Interviewer: The target is malonyl-[acyl-carrier protein] O-methyltransferase from Thermus.

Target sequence: MGEEMASALLRAAYAYDRLRAYPPEVAGRIATAIGHAVAARGEEPVLLELGVGTGRIALPLIARGYRYLALDCDPAMLEVFQKKAAGVMRKVRLLLADAREIPLPDESVHGVIAVHLWHLLPDWPKALAEALRVLKPSGVLLEGWERVEAEPECRLQERWRELVAEEGVLVERGLHGRRMAEVEEALRRLGLRPRTREVVAWREERTPREALEALAYRLYSFTKGVPEEAHARAMERLWAWAEAELGDLDRPFSVEKRFFLRSTRLS

Starting nanobody: EVQLVESGGGQVETGGSLRLSCQASGSLDDITLVAWFRQRPGKEREFVATIIISDGRATYGSSVKGRFTISRDNAKSTVYLQMNSLKPEDTAVYYCYALSEFGGSWGQGTQVTVSS

Predicted starting complex, target first:
């Protein structure tokens, strides 16, 4: 297993970095919104990101001078992130850890950032409790997510679900949205007041080949629960279907995206 | 660049203990962190424990906290995973991972089998 599996995991992390990156102006708008939410009373802010990945949220914030604790349980993601952060590592501490067991003292950070995280965690209430534990009393929990509108990509993902179902695996729709609502309800039951804003909307061009690669590398959370062999067989059939039904896999289509930020101050 | 060799795996009964070792090819001083992962049959590789080499701070996956302990011996360039109160669900191939400024390295894995 060793070398070939390790290489595959690193290739998937680089594919994630390439395929999930934000345009620079979008990354800047997100970083600005986070910075406004974290504005601290005379202290040098320390930010913790749960599920930092390859750093698409973190790197713009680090460039703006924030001290950053970068947590992920996927070592391939942290390896790519470390390489991208090489010139600014003095502001960064890497935490290879489970978000349900954050290796930080109580009340030690000014902001906790979680982008596309909670639906990846079966025991998300424990991770939420840990996020709140490490926040200072004046701190803020910041949750982020995207909404995506892309007709050809929707067709590919729908076909993928059908092919995976033929392999005996049902992939449910809407898990991410349900999880975000459950987390909001939990915050409100704790007496907190989460507030959601649309930070930025943008358009990207994407090709069917890139959409297929994202599925093949299992870059979306909904792909994570599918056994490797079933996924591989489904992807082989999906590539064939896409060539037959979509034609030119390199013809770009427009993707409309919106980024939302939910801020929850503890005080 | 860093070579890692795991040892200490084997078969043990439920409730038993095992100690895994991960020996690095060079000094631990050049390593930022060492972690253990495991892969259960038919499952993806999952996080077990991490130790930060510079200060010895450790953290654990939620399924093993309280039962497993990660530690280091800098003189032997070795990181240990003490596994207590073992359950059949702990049966897996255990892999050592080290991250340095030059990138990450994986060991070849060691089998742990917990029998009923």
């Amino acid at each position: 297993m060793g070398e070939e599996m390790a290489s595959a995991l690193l290739r998937a992390a680089y594919a994630y970095d390439r395929l999930r990156a934000y345009p620079p102006e979008v990354a800047g708008r997100i970083a600005t919104a986070i910075g406004h939410a974290v504005a601290a009373r005379g202290e040098e802010p320390v930010l913790l990101e749960l599920g930092v990945g390859t750093g698409r949220i973190a790197l713009p914030l680090i460039a703006r001078g924030y001290r950053y604790l970068a947590l992920d349980c996927d070592p391939a993601m942290l390896e790519v992130f470390q390489k991208k952060a090489a010139g600014v590592m003095r502001k960064v501490r890497l935490l290879l850890a489970d978000a349900r067991e954050i290796p930080l003292p109580d009340e030690s950070v000014h902001g906790v950032i979680a982008v596309h995280l909670w639906h990846l965690l079966p025991d998300w209430p424990k991770a939420l409790a840990e996020a709140l534990r490490v926040l200072k009393p004046s701190g803020v929990l910041l949750e982020g997510w995207e909404r995506v509108e892309a007709e050809p990509e929707c067709r590919l993902q729908e076909r993928w679900r059908e092919l995976v179902a033929e392999e005996g695996v049902l992939v449910e729709r809407g898990l991410h949205g349900r999880r975000m609502a459950e987390v909001e309800e939990a915050l409100r039951r704790l007496g907190l007041r989460p507030r959601t804003r649309e930070v930025v909307a943008w358009r990207e061009e994407r090709t069917p080949r890139e959409a297929l690669e994202a599925l093949a590398y299992r870059l979306y959370s909904f792909t994570k629960g599918v056994p490797e062999e079933a996924h591989a067989r489904a992807m082989e059939r999906l590539w064939a279907w896409a060539e037959a039904e979509l034609g030119d896999l390199d013809r770009p289509f427009s993707v409309e995206k919106r980024f939302f930020l939910r801020s929850t101050r503890l005080s | 660049e860093v070579q890692l060799v795991e040892s200490g795996g084997g078969q043990v009964e439920t409730g038993g203990s095992l100690r895994l070792s991960c020996q690095a090819s060079g000094s631990l001083d050049d390593i930022t962190l060492v972690a253990w992962f495991r892969q259960r049959p038919g499952k993806e590789r999952e996080f077990v424990a991490t130790i930060i080499i510079s200060d010895g701070r450790a953290t654990y996956g939620s399924s093993v906290k309280g039962r497993f302990t990660i530690s280091r011996d800098n003189a032997k360039s070795t990181v240990y995973l003490q596994m207590n109160s073992l359950k059949p669900e702990d049966t897996a191939v255990y892999y050592c991972y080290a991250l340095s400024e030059f990138g990450g390295s994986w060991g070849q894995g060691t089998q742990v089998t917990v029998s009923s």

All structures and outcomes here are computed predictions, not experimental measurements.

Numbering each chain sequentially, the first variant makes R57T and L99I in the binder. What happens?

Designer: Arg57 in CDR2 sits near a like charge, target Arg93, while Leu99 in CDR3 rests against the target's helical Glu79 and Gln82. Predicted affinity decreases sharply, and no reliable binding pose emerges. Isoleucine's branching may fit the helix poorly, but either change could be responsible.

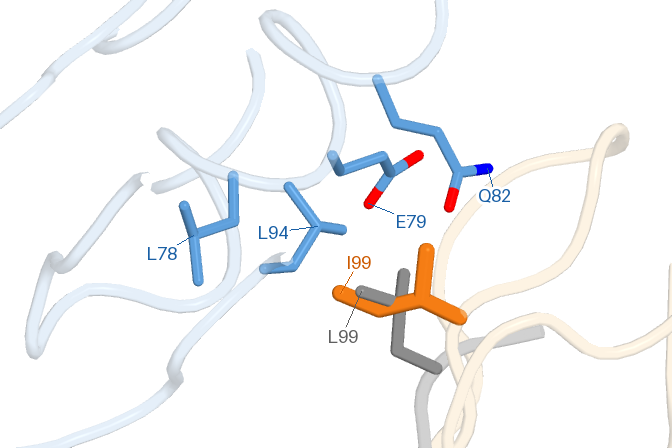
L99I beside target Leu78, Glu79, Gln82 and Leu94, with the old side chain gray, the new one orange and target residues blue. These views use one predicted model apiece and draw its polar contacts as dashes; a bond that most other predictions lack is treated as absent in the text.

Interviewer: What about R57Y alone?

Designer: This also removes the positive charge near target Arg93. The variant scores below the parent sequence, which is still the starting nanobody. Tyr57 lies against target Pro103, and binder Arg45 and Trp106 pick up target Met1. These added contacts don't explain the decrease.

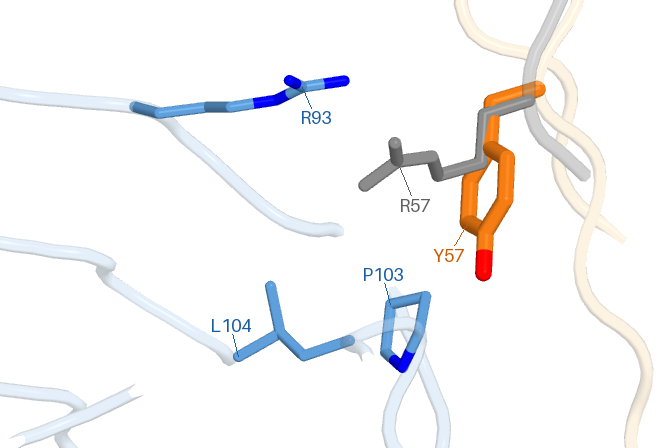
R57Y with target Arg93, Pro103 and Leu104.

Interviewer: How do T32N and L33F fare in CDR1?

Designer: Thr32 has no steady partner, and Leu33 touches Leu96 on a target strand. Predicted affinity increases, so this becomes the parent sequence. Phe33 reaches both Leu96 and the target's helical Leu78, while Asn32 grazes target Gln82 and Leu94. The larger ring may fill the hydrophobic space between helix and strand, though neither change is isolated. The gain comes despite binder Thr50 and Thr59 losing hydrogen bonds to the target backbone.

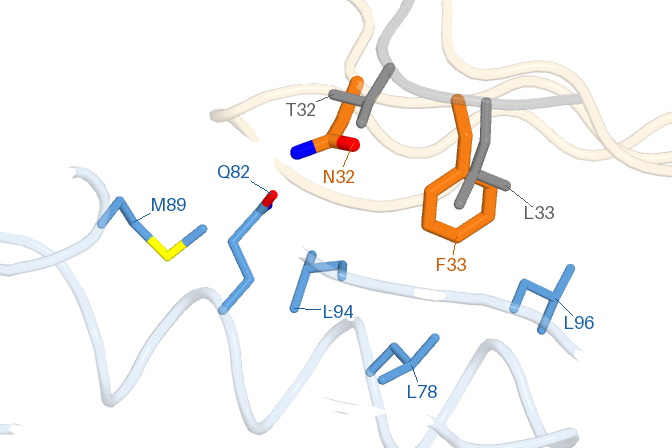
L33F and T32N among target Leu78, Gln82, Met89, Leu94 and Leu96.

Interviewer: And N32Y with D55R?

Designer: Asn32 only brushes target Gln82 and Leu94, whereas Asp55 in CDR2 forms a salt bridge with target Arg93. This pair scores far below the parent sequence, with no dependable pose. Turning an attraction into a repulsion is a plausible cause, and tyrosine's bulk could also contribute.

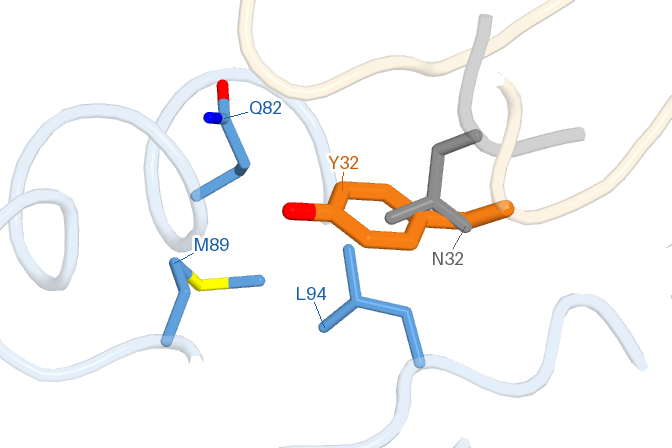
N32Y near target Gln82, Met89 and Leu94.

Interviewer: Suppose the changes are N32I and G103Y.

Designer: Both sites make light contact, Asn32 as before and Gly103 in CDR3 with target Glu79. There is a large decrease in predicted affinity, and the binder's placement becomes uncertain. Light contact need not mean spare room, so a branched, nonpolar residue may not suit position 32. Its effect can't be separated from that of G103Y.

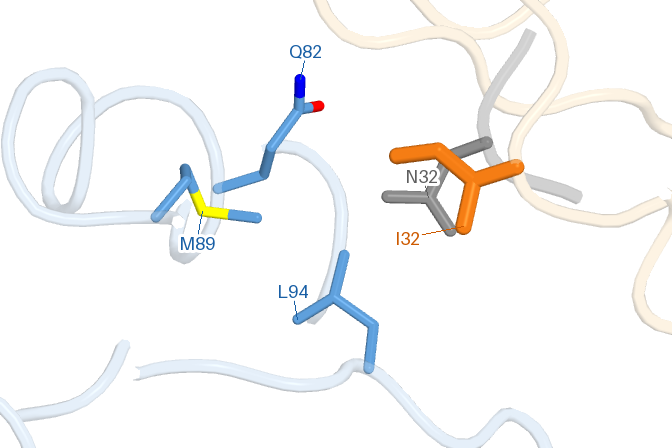
N32I with target Gln82, Met89 and Leu94.

Interviewer: What do Y97I and G103S do in CDR3?

Designer: Tyr97 lies against target Pro75 and hydrogen-bonds to its backbone and to Glu79, the target residue that Gly103 skims. The variant scores far below the parent sequence and has no convincing pose. Isoleucine has neither the ring nor the hydroxyl, which probably matters, although the serine may share the blame.

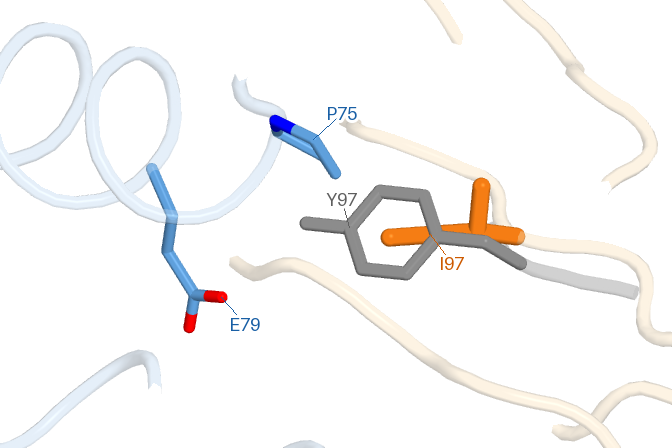
Y97I beside target Pro75 and Glu79.

Interviewer: What does R57Y do now that the binder carries Asn32 and Phe33?

Designer: Arg57 is still close to target Arg93. This time predicted affinity increases, and the change joins the parent sequence. Tyr57 rests on Pro103 in a target loop and also hydrogen-bonds to its backbone, a bond absent from the earlier R57Y variant. Charge relief alone can't explain both results. Perhaps the CDR1 changes shift the binder enough to seat the ring better.

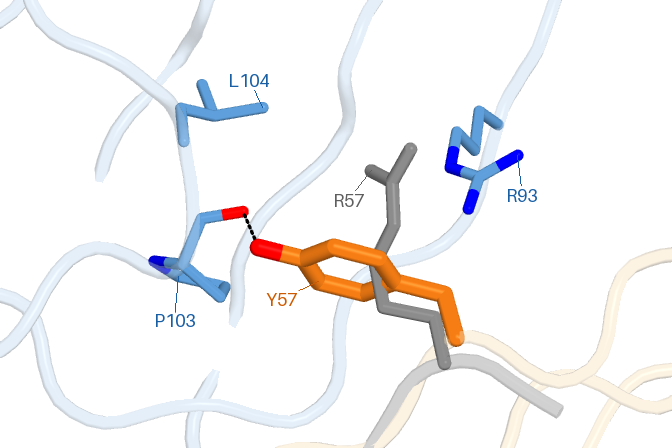
R57Y near target Arg93, Pro103 and Leu104.

Interviewer: Next are T59F and E101L. Where do they sit?

Designer: Thr59 in CDR2 touches target Pro103, and the binder's Glu101 in CDR3 just reaches target Gln82. The variant scores above the parent sequence, and both changes carry forward. Phe59 spreads across target Leu95, Leu96, Ala97 and Pro103, while Leu101 remains marginal. Binder Thr50 regains its hydrogen bond to the Leu96 backbone and Ser62 gains one to target Glu101, though binder Phe47 loses contact with Leu96. Covering this hydrophobic patch is the likeliest benefit, but Leu101 may contribute.

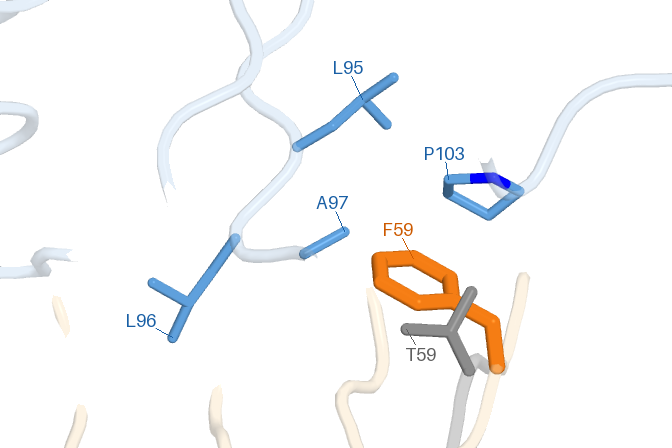
T59F with target Leu95, Leu96, Ala97 and Pro103.

Interviewer: How about N32F together with Y57D?

Designer: In the current parent sequence, Asn32 hydrogen-bonds to target Gln82, and Tyr57 holds target Pro103 through its ring and a hydrogen bond. Predicted affinity decreases steeply, leaving no trustworthy pose. Phenylalanine's side chain cannot make the asparagine's bond, and aspartate offers a charge where proline favors a nonpolar face, so both changes could hurt.

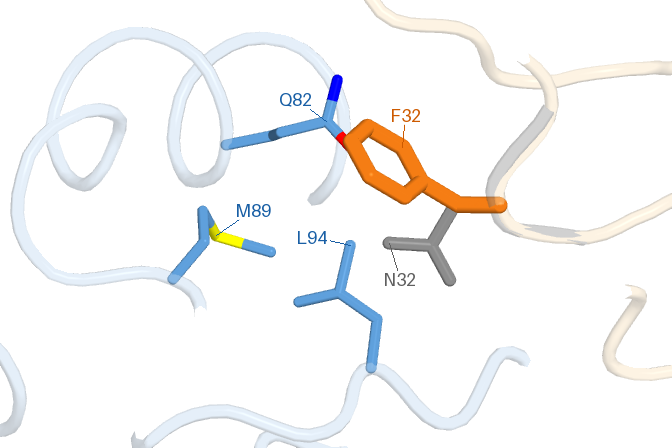
N32F laid onto the parent sequence's pose, with target Gln82, Met89 and Leu94.

Interviewer: And N32Y by itself?

Designer: It replaces only the small amide bonded to target Gln82. The variant scores far below the parent sequence and can't be placed reliably. Tyrosine here is therefore enough to do the damage, probably through crowding and the lost bond. That fits the decreases in every variant with a bulky residue at position 32, and it means D55R and Y57D aren't shown to be harmful on their own.

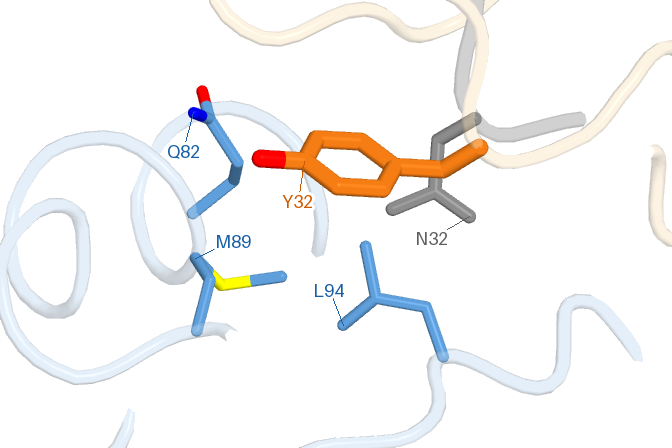
N32Y beside target Gln82, Met89 and Leu94.

Interviewer: What comes of F59P and G103Y?

Designer: Phe59 covers target Leu95, Leu96, Ala97 and Pro103, and Gly103 skims target Glu79. Predicted affinity decreases, so the parent sequence stays. Pro59 keeps only Ala97 and Pro103, and Tyr103 makes glancing contact with target Glu79 and Lys83. Binder Phe47 gains contacts along target Leu96 to Asp98, but binder Ile52, Ser62 and Leu99 lose some of theirs. Reduced coverage of the strand is a likely cost, though the changes aren't separated. A pose survives with Tyr103, which hints that N32I is the bigger problem in the earlier pairing.

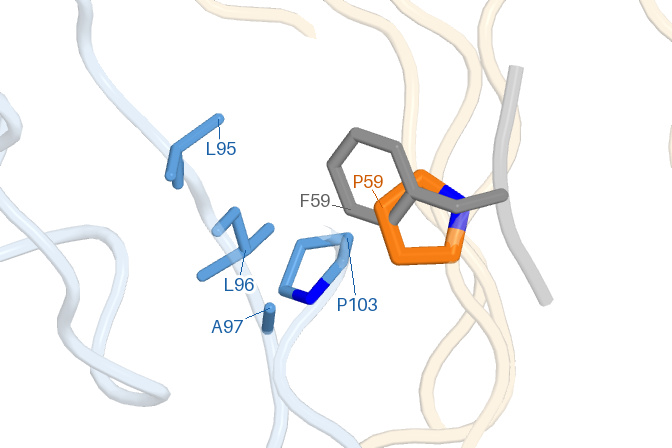
F59P with target Leu95, Leu96, Ala97 and Pro103.

Interviewer: What happens with F33W and I52Y?

Designer: Phe33 now nestles among target Leu78, Leu94 and Leu96, and Ile52 in CDR2 leans on target Arg93. Together the changes score far below the parent sequence, with no clear pose. Both enlarge side chains already in contact, so either may overfill its space.

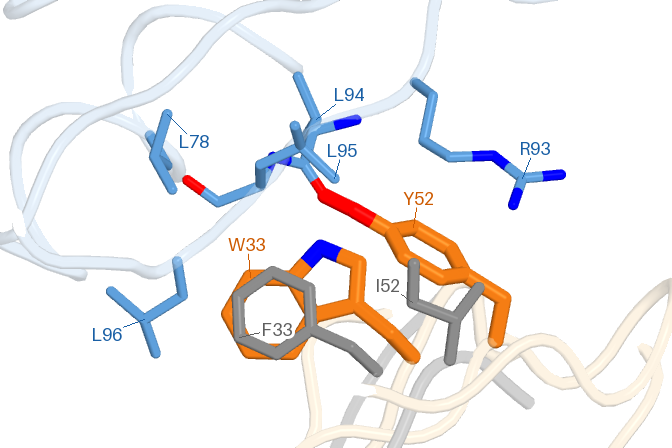
I52Y and F33W with target Leu78, Arg93, Leu94, Leu95 and Leu96.

Interviewer: And Y57F?

Designer: Tyr57 lies on target Pro103 and bonds to its backbone, and this change removes just the hydroxyl. Predicted affinity is essentially unchanged, and the parent sequence keeps tyrosine. Phe57 retains the proline contact without the hydrogen bond, suggesting that the ring matters more than the bond in this setting.

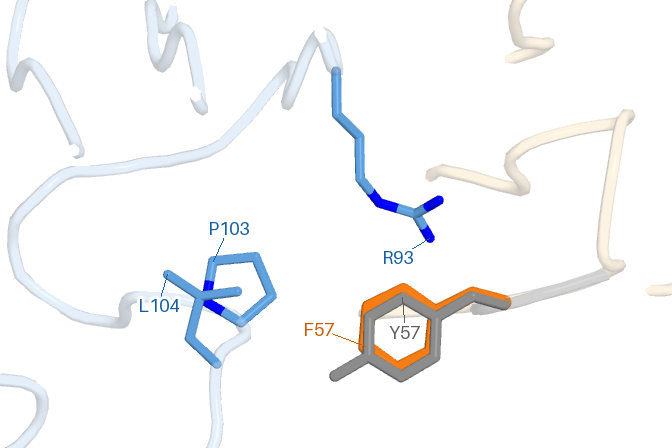
Y57F beside target Arg93, Pro103 and Leu104.

Interviewer: How do F33E and G103N compare?

Designer: Phe33 contacts target Leu78, Leu94 and Leu96, while Gly103 hardly meets target Glu79. A large decrease in predicted affinity follows, and the pose is unresolved. Burying a carboxylate among leucines would be costly, making F33E the likelier cause, though G103N isn't cleared.

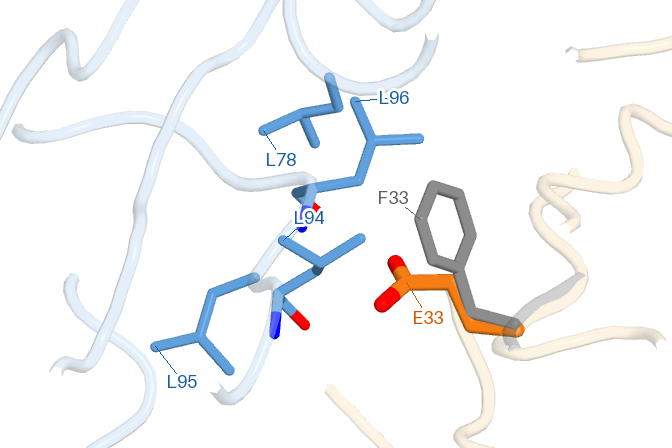
F33E laid onto the parent sequence's pose, with target Leu78, Leu94, Leu95 and Leu96.

Interviewer: Which design comes out best overall?

Designer: The one carrying T32N, L33F, R57Y, T59F and E101L. It scores far above the starting nanobody, and its interface is predicted with confidence.

Final sequence: EVQLVESGGGQVETGGSLRLSCQASGSLDDINFVAWFRQRPGKEREFVATIIISDGYAFYGSSVKGRFTISRDNAKSTVYLQMNSLKPEDTAVYYCYALSLFGGSWGQGTQVTVSS

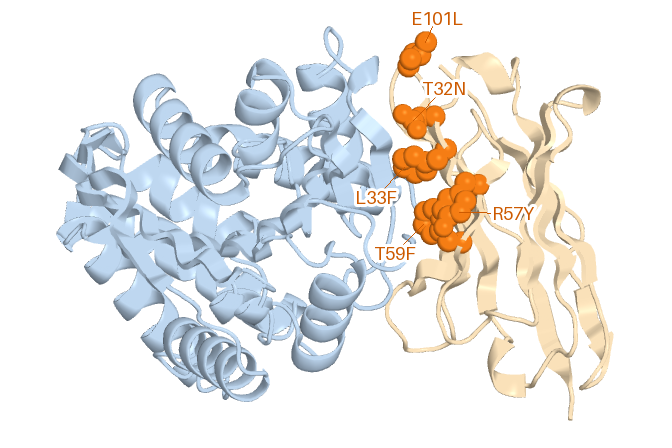
The whole final complex, with the target pale blue, the binder pale orange and side chains that differ from the start as orange spheres.

Interviewer: So what does this target want from a binder?

Designer: The predictions favor aromatic rings over its hydrophobic strand and the neighboring helix and loop. That means phenylalanine at binder position 33 against target Leu78, Leu94 and Leu96, and another at 59 across target Leu95 to Ala97 and Pro103. With those in place, tyrosine or phenylalanine at 57 suits Pro103. Position 32 favors a small polar residue, with asparagine bonding to target Gln82.

The best design also keeps binder Tyr97 on target Pro75, binder Leu99 against the helix, and binder Ile52 and Asp55 at target Arg93, although none is changed alone. Framework residues Phe37 and Trp106 add to the contact around Pro75.

The predictions most clearly disfavor bulk at position 32. Less directly, they argue against a charge or a larger ring at 33, and against losing the rings at 59 and 97. They also favor judging each change in context, since R57Y lowers predicted affinity before the CDR1 changes and raises it afterward.